The starting design was a nanobody modelled against a winged helix-turn-helix domain-containing protein from Eubacteriales, with all three CDRs on the target.

Target sequence: MTHHEFAVLAYLARHPGWVFSASQIYEAVWDRDGEHCGTAVASVISQIRRKLTPDTPKGGYIRTVLGSGYKFESVI

Starting nanobody: QVQLVESGGGLVQAGGSLRLSCAASGSVRSVIVAGWYRQAPGKQREVVATSTSGGSTDYADSVKGRFTISRDNDKNTVDLQMNNLKPEDTADYYCRALIGGRSGRADLYWGQGTQVTVSS

Computed backbone of the complex, before any changes:
């Protein structure tokens, strides 16, 4: 698991059930402006999902909240 | 409260082997991600190996083919088998894990460290 993958996962996991936008995640983990961040964050989330729950990537620890962002679900 | 406890460090001759073990104790629902890190004197702490709940493993290039990370979800342990050890593997070794607790919260933990010394 890469540095950014681990950092994104840890950020979400510290606040289970909270929804974070892609820009919030990017700014917290990359420590800079969230402009043009959506592809980078989506790519990292995709890799985390494959590495944690390859059989059910979107039904695992990281859930998408459509139109809002991502949240951590500790009980799967 | 969750704790990570490392064991298995020590002094070994170059070319030898050691097995490090990291046990997660306390209110553990799951070990979501675990890994081994090391810090040599005067250097930054670096990742050695990681293991995910989905079975993905990653290794630092300097240890590929020599080190093997493994996990036992029933015992909540994460081990590092270190073969063909070299003097440059000398460091303090730390376990790190993202652990889901029984409360529904997940937190990141470090172990206390275990010293590995590889003599020539």
């Amino acid at each position: 698991m890469t540095h950014h993958e681990f950092a994104v996962l840890a950020y979400l996991a510290r606040h289970p059930g909270w929804v974070f936008s892609a820009s919030q995640i990017y700014e917290a983990v990359w420590d800079r402006d969230g402009e043009h961040c959506g592809t980078a964050v989506a790519s990292v989330i995709s890799q985390i999902r494959r590495k944690l729950t390859p059989d059910t990537p979107k039904g695992g620890y990281i859930r998408t909240v459509l139109g809002s962002g991502y949240k951590f679900e500790s009980v799967i | 409260q969750v704790q990570l406890v490392e064991s298995g460090g020590g002094l070994v001759q170059a070319g030898g082997s050691l097995r490090l073990s990291c046990a997660a104790s306390g209110s553990v629902r799951s070990v979501i991600v675990a890994g081994w890190y090391r810090q040599a004197p005067g250097k930054q702490r670096e990742v050695v190996a990681t293991s995910t709940s989905g079975g993905s493993t990653d290794y630092a290039d300097s240890v590929k083919g020599r080190f093997t990370i493994s996990r036992d979800n029933d015992k909540n342990t994460v081990d590092l088998q270190m073969n063909n050890l070299k003097p440059e593997d000398t460091a303090d070794y730390y376990c790190r894990a993202l652990i889901g607790g029984r409360s529904g919260r997940a937190d990141l933990y470090w172990g206390q460290g275990t010293q590995v010394t590889v003599s020539s």

Numbering is sequential along each chain, not an antibody scheme, and mutations always refer to the binder. The structures and effects on binding here are all computed predictions, not measurements.

In CDR1, I32 lay against target L52 and Y61, and V33 against target M1 and F6. CDR2 hydrogen-bonded to the backbone of target M1, K51 and L52, and its D58 formed a salt bridge with target K51. CDR3 covered a helix, with R96 and L108 on target F6 and L98 on target L9 and A13, and also reached target F72 and S74. This was the first baseline.

For R29Y+G54V, the predicted change in binding was a decrease. R29 had only grazed the target, and tyrosine found no steady partner. G54 had made backbone hydrogen bonds with target K51 and L52, which valine lost. A branched side chain may not suit such a close approach, though neither mutation was tested alone.

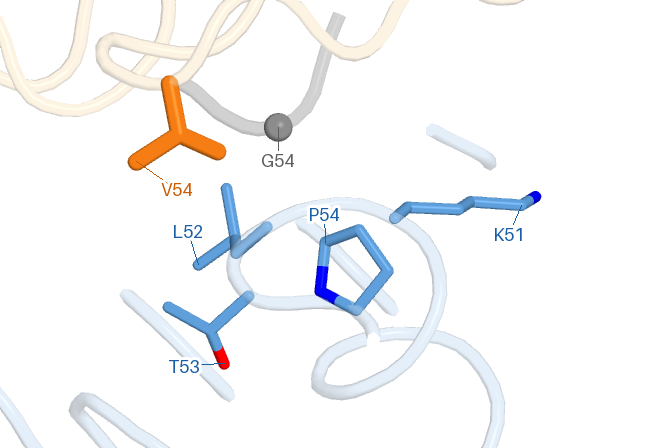
G54V near target K51, L52, T53 and P54, with the old side chain gray, the new one orange and target residues blue. These views use one predicted model apiece and draw its polar contacts as dashes; only those that persist from model to model count as bonds in the text.

Owing to A106L, the modelled complex weakened. Alanine had rested on target F72, and leucine added target Y61 and S74. The extra contact doesn't explain the loss, though this part of CDR3 may accommodate bulk poorly.

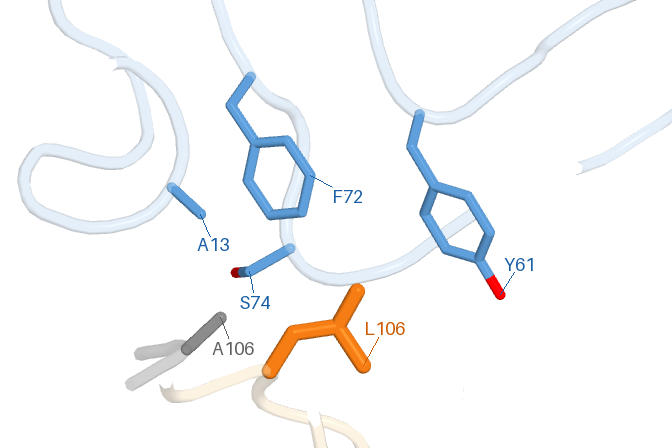
A106L with target A13, Y61, F72 and S74.

V31I came out as affinity-enhancing in the prediction. Neither side chain held a steady target contact, so the effect was presumably indirect, perhaps through the shape of CDR1. Elsewhere, V33 gained packing against target L52, and D58 against target T2. V31I joined the baseline.

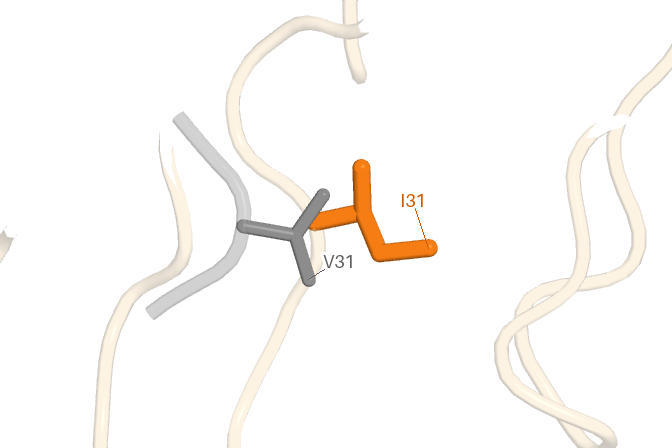
V31I, with no target residue close enough to draw.

As far as predicted binding went, S30D was detrimental. Serine had no steady partner, while aspartate hydrogen-bonded to target Y61. However, CDR2 lost contacts with target M1 and F6, which may have outweighed the new bond.

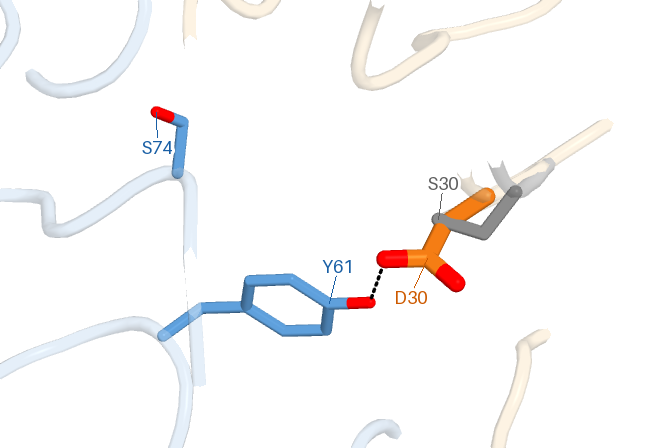
S30D with target Y61 and S74, the old binder laid onto the new pose.

S56G+A106G was predicted to impair binding severely. S56 had hydrogen-bonded to the backbone of target M1, whereas glycine merely brushed target K51. Position 106 traded target Y61 and S74 for a backbone bond with target A13. The binder shifted, gaining CDR2 bonds but losing the framework contacts of Y37 and V47 with target F6 and H3. The blame can't be divided between the two glycines.

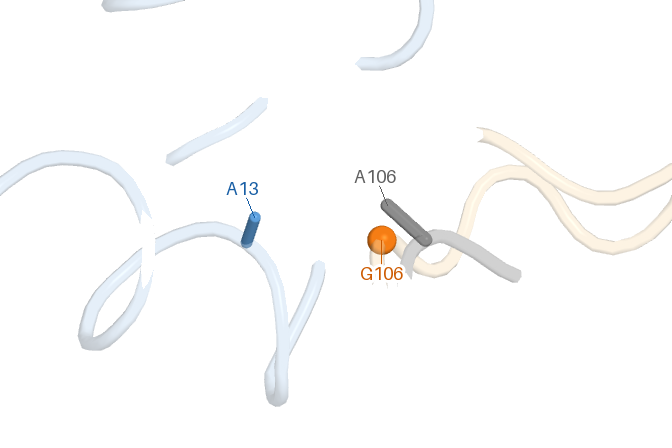
A106G with target A13, the old binder laid onto the new pose.

The candidate D58G+G104D is worth a look, because it impaired modelled binding. Removing the D58 side chain gave up packing on target M1 and T2. Position 104, previously at the fringe, now touched target P16 and bonded through its backbone to target S74. The binder shifted again, and the new contacts apparently didn't compensate for those lost.

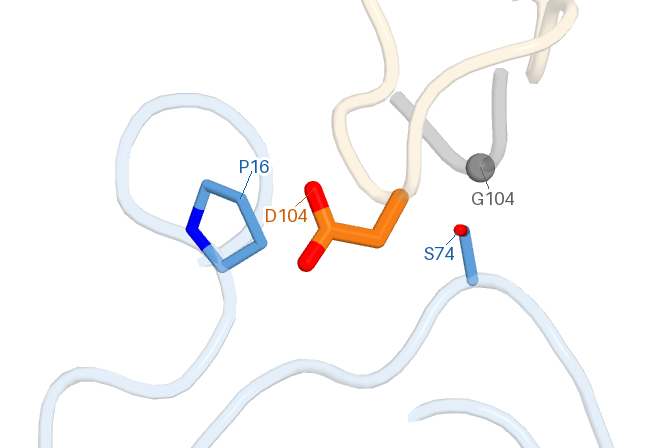
G104D with target P16 and S74, the old binder laid onto the new pose.

For R29Q+G100L+A106G, the predicted change in binding was an increase. G100 had no steady contact, but leucine settled against target F72 and S74, plausibly giving the aromatic ring a good nonpolar partner. G106 left target Y61 and S74 for backbone bonds with target A13 and R14, while Q29 only skimmed target S74. In the shifted pose, I32 also reached target F72.

The same framework contacts disappeared as with S56G+A106G, so losing them was tolerable in itself. No single mutation can take the credit, and all three entered the baseline.

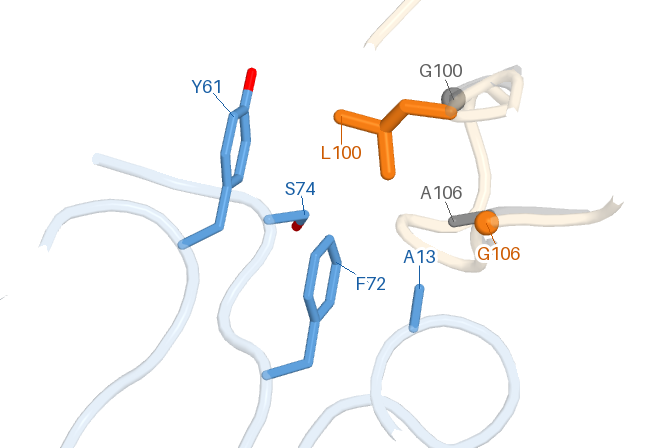
A106G and G100L with target A13, Y61, F72 and S74, the old binder laid onto the new pose.

Owing to I32W+G54F+G104Y, the modelled complex weakened drastically. I32 had fitted against target L52, Y61 and F72, G54 had bonded to the backbone of target L52, and G104 had been peripheral. With large aromatics at all three positions, no reliable binding arrangement emerged. Crowding is a reasonable guess, but there were no dependable contacts to check.

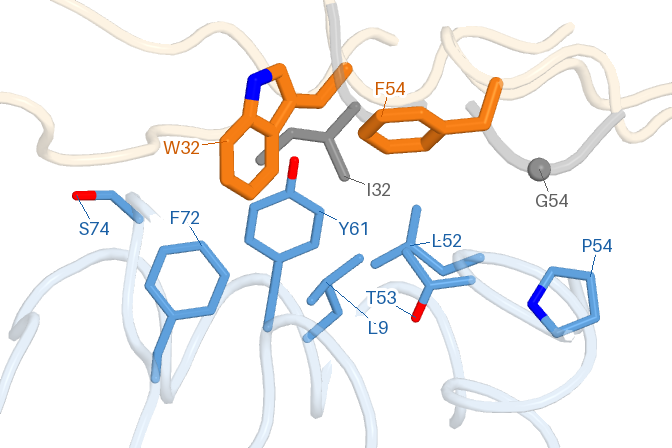
I32W and G54F with target L9, L52, T53, P54, Y61, F72 and S74.

L98P came out as strongly affinity-reducing in the prediction. Leucine had spanned target F6, L9, A10 and A13, a hydrophobic helix face, and with proline the binder could not be placed with confidence. Proline has less reach, lacks a backbone NH and restricts the chain, so it may have disrupted both packing and CDR3 shape.

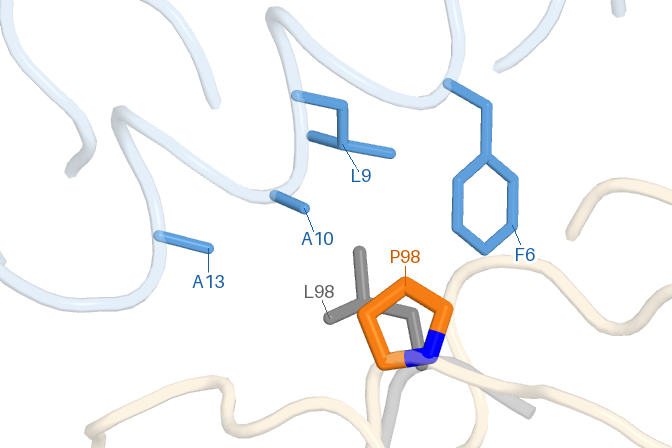
L98P with target F6, L9, A10 and A13.

As far as predicted binding went, I32L+D107N was beneficial. Leucine kept target Y61 and F72 but let go of target L52. D107 had lightly touched target R14, and asparagine had no steady partner. Elsewhere, Q29 gained a bond to the backbone of target S74, and G54 one to that of target K51. Either mutation could have helped the loops settle, and both were carried into the baseline.

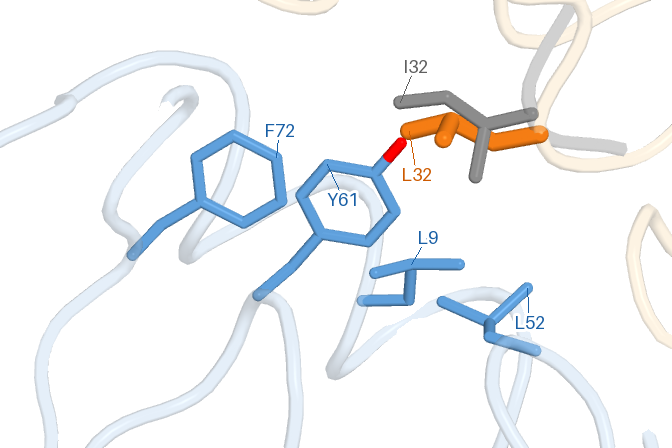
I32L with target L9, L52, Y61 and F72.

R96L+L98I+G104F was expected to impair binding badly. L96 still touched target F6, I98 retained target F6, L9 and A10, and F104 engaged target S74. The damage may have come further away, where Q29, S53 and G54 lost hydrogen bonds to the target backbone, although T50 and D58 gained polar contacts. Which mutation was responsible remained unclear.

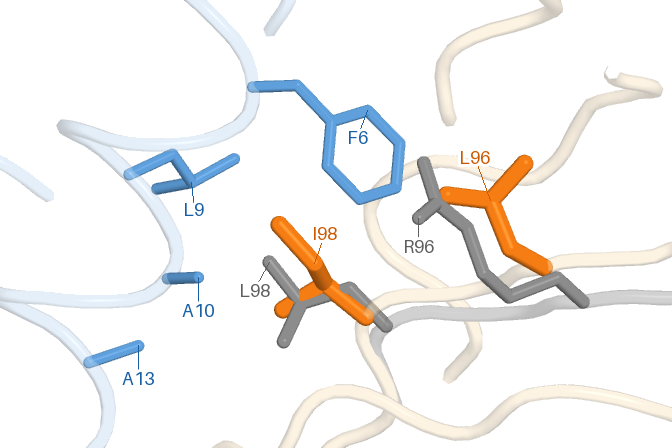
L98I and R96L with target F6, L9, A10 and A13.

R105L is worth a look, because it didn't noticeably move predicted binding. Arginine had lain against target R14 and P16 and hydrogen-bonded to the backbone of that R14. Leucine kept only the packing, suggesting that nonpolar contact was enough here. The baseline retained arginine.

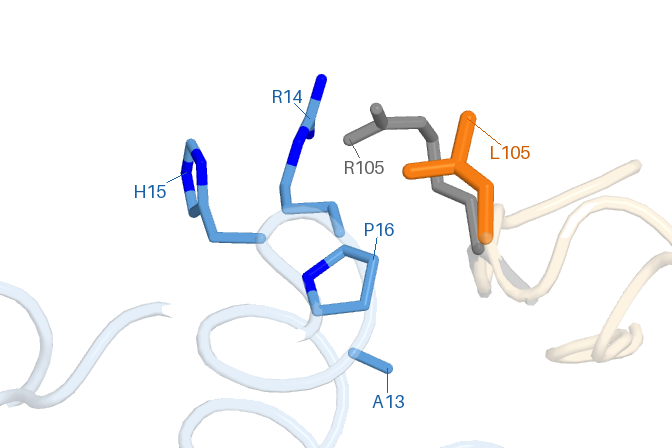
R105L with target A13, R14, H15 and P16.

For G106A, the predicted change in binding was essentially none. The backbone bond with target A13 survived, and the added methyl touched that same residue. There seemed to be room for alanine but no advantage, so glycine stayed.

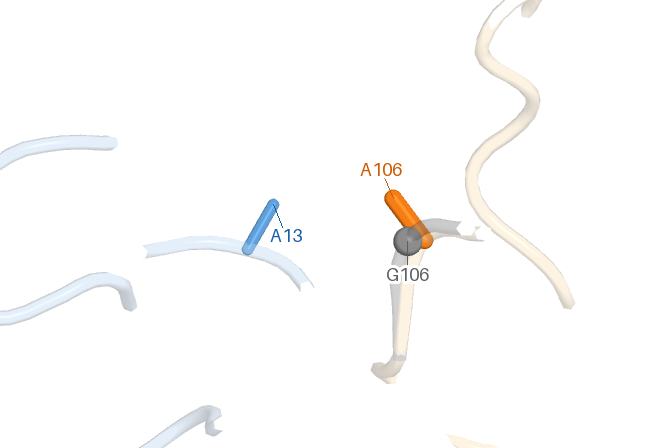
G106A with target A13.

Owing to G54D+G104D+G106L, the modelled complex weakened sharply. D54 lost the backbone bonds with target K51 and L52, and D104 remained peripheral. L106 abandoned target A13 for target Y61, F72 and S74, and in the shifted pose L32 lost both of those aromatics. The new leucine may have competed for that patch, though the aspartates could also have hurt.

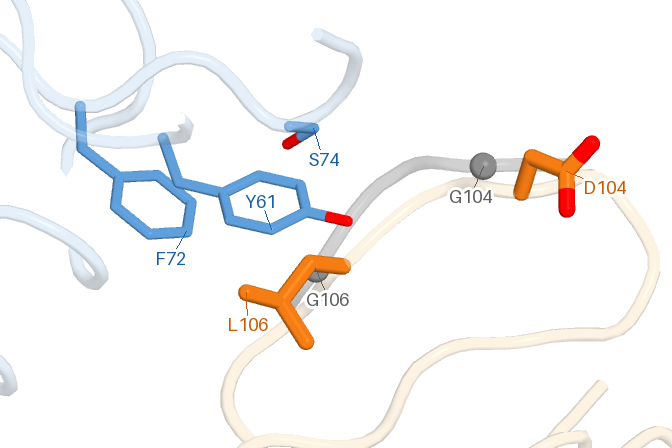
G106L and G104D with target Y61, F72 and S74, the old binder laid onto the new pose.

L32Q came out as strongly affinity-reducing in the prediction. Glutamine stayed on target Y61 and added hydrogen bonds to it and to the backbone of target V75, but lost target F72. The binder shifted, and V33 and T52 came off target M1. A polar amide was presumably a poor substitute for leucine against the aromatic rings.

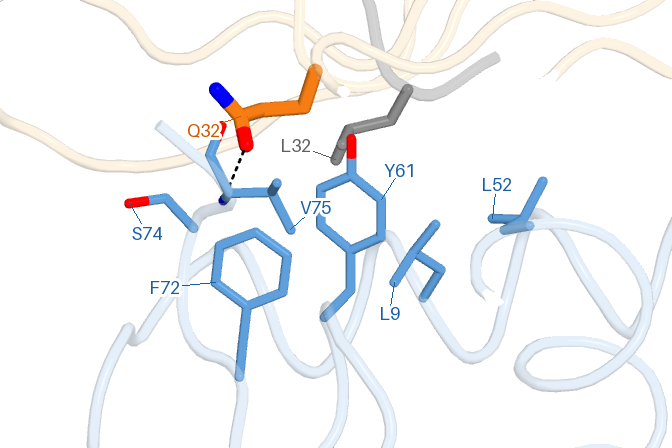
L32Q with target L9, L52, Y61, F72, S74 and V75.

As far as predicted binding went, S56Y was neutral. Serine and tyrosine both rested against target K51, with only small contact changes elsewhere. The position seemed to have room for a ring without profiting from it, and the baseline kept serine.

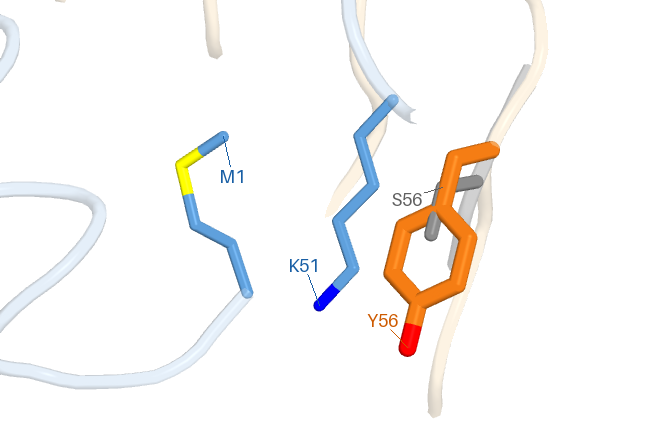
S56Y with target M1 and K51.

L32I+G106D was predicted to impair binding heavily. Isoleucine exchanged target F72 for target L52. Aspartate lost the backbone bond with target A13 and sat against target A13 and F72, while L98 slipped off target F6 and A10. Since isoleucine had served in earlier baselines, a charge on this nonpolar surface is the likelier culprit, though it wasn't isolated.

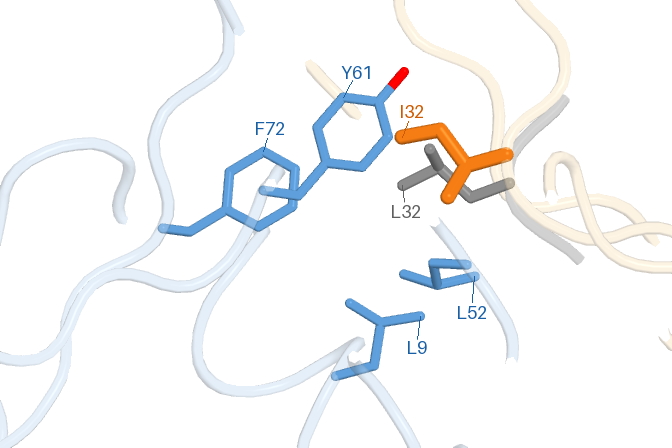
L32I with target L9, L52, Y61 and F72.

The candidate V33Y+D58F+G104L is worth a look, because it greatly impaired modelled binding. Y33 kept target F6 but lost target M1, and F58 could not replace the hydrogen bond from aspartate to the M1 backbone. L104 engaged target S74, yet L98 again lost target F6 and A10. Loosening the hold on both the N-terminus and the helix could explain the result.

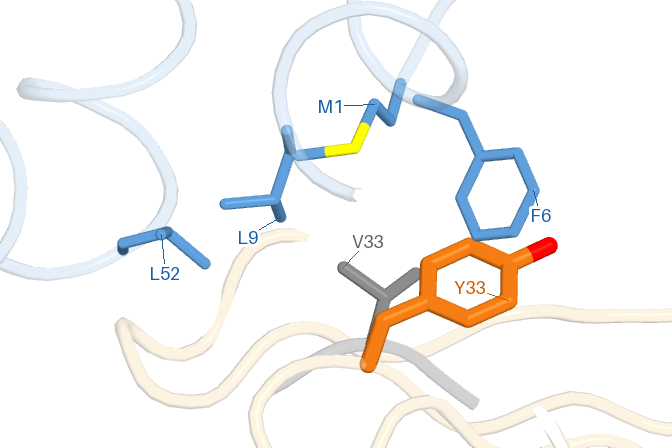
V33Y with target M1, F6, L9 and L52.

The best design overall carried R29Q+V31I+I32L+G100L+A106G+D107N. Its predicted binding was far better than that of the start, with a confidently modelled interface.

Final sequence: QVQLVESGGGLVQAGGSLRLSCAASGSVQSILVAGWYRQAPGKQREVVATSTSGGSTDYADSVKGRFTISRDNDKNTVDLQMNNLKPEDTADYYCRALILGRSGRGNLYWGQGTQVTVSS

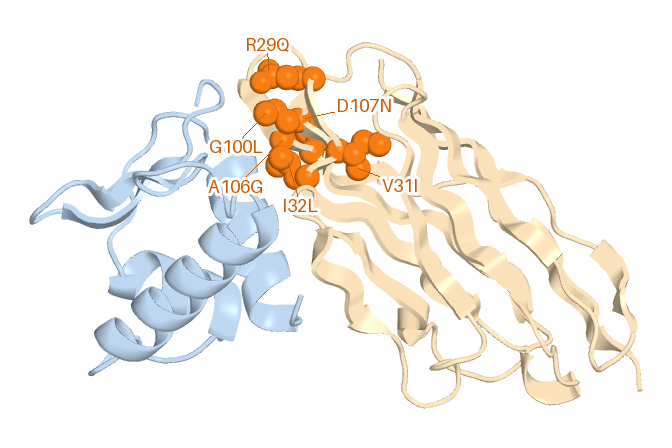
The whole final complex, with the target pale blue, the binder pale orange and side chains that differ from the start as orange spheres.

For this target, the predictions favor aliphatic side chains on two hydrophobic patches. Binder L32 and L100 covered target Y61 and F72, while binder L98 covered target F6, L9 and A10, with V33, R96 and L108 also around F6. They also favor hydrogen bonds to the target backbone: from binder T52, S53 and G54 to target K51 and L52, from D58 to target M1, from Q29 to target S74, and from a glycine or alanine at 106 to target A13. Binder positions 56 and 105 looked more permissive, accepting tyrosine and leucine respectively.

The predictions argue against proline at binder position 98, glutamine at 32, aspartate at 30 and bulk at 106. Every candidate that replaced binder G54, D58 or G104 also fared worse, although always with other mutations present. New contacts were often poor compensation when the existing packing and backbone bonds were disturbed.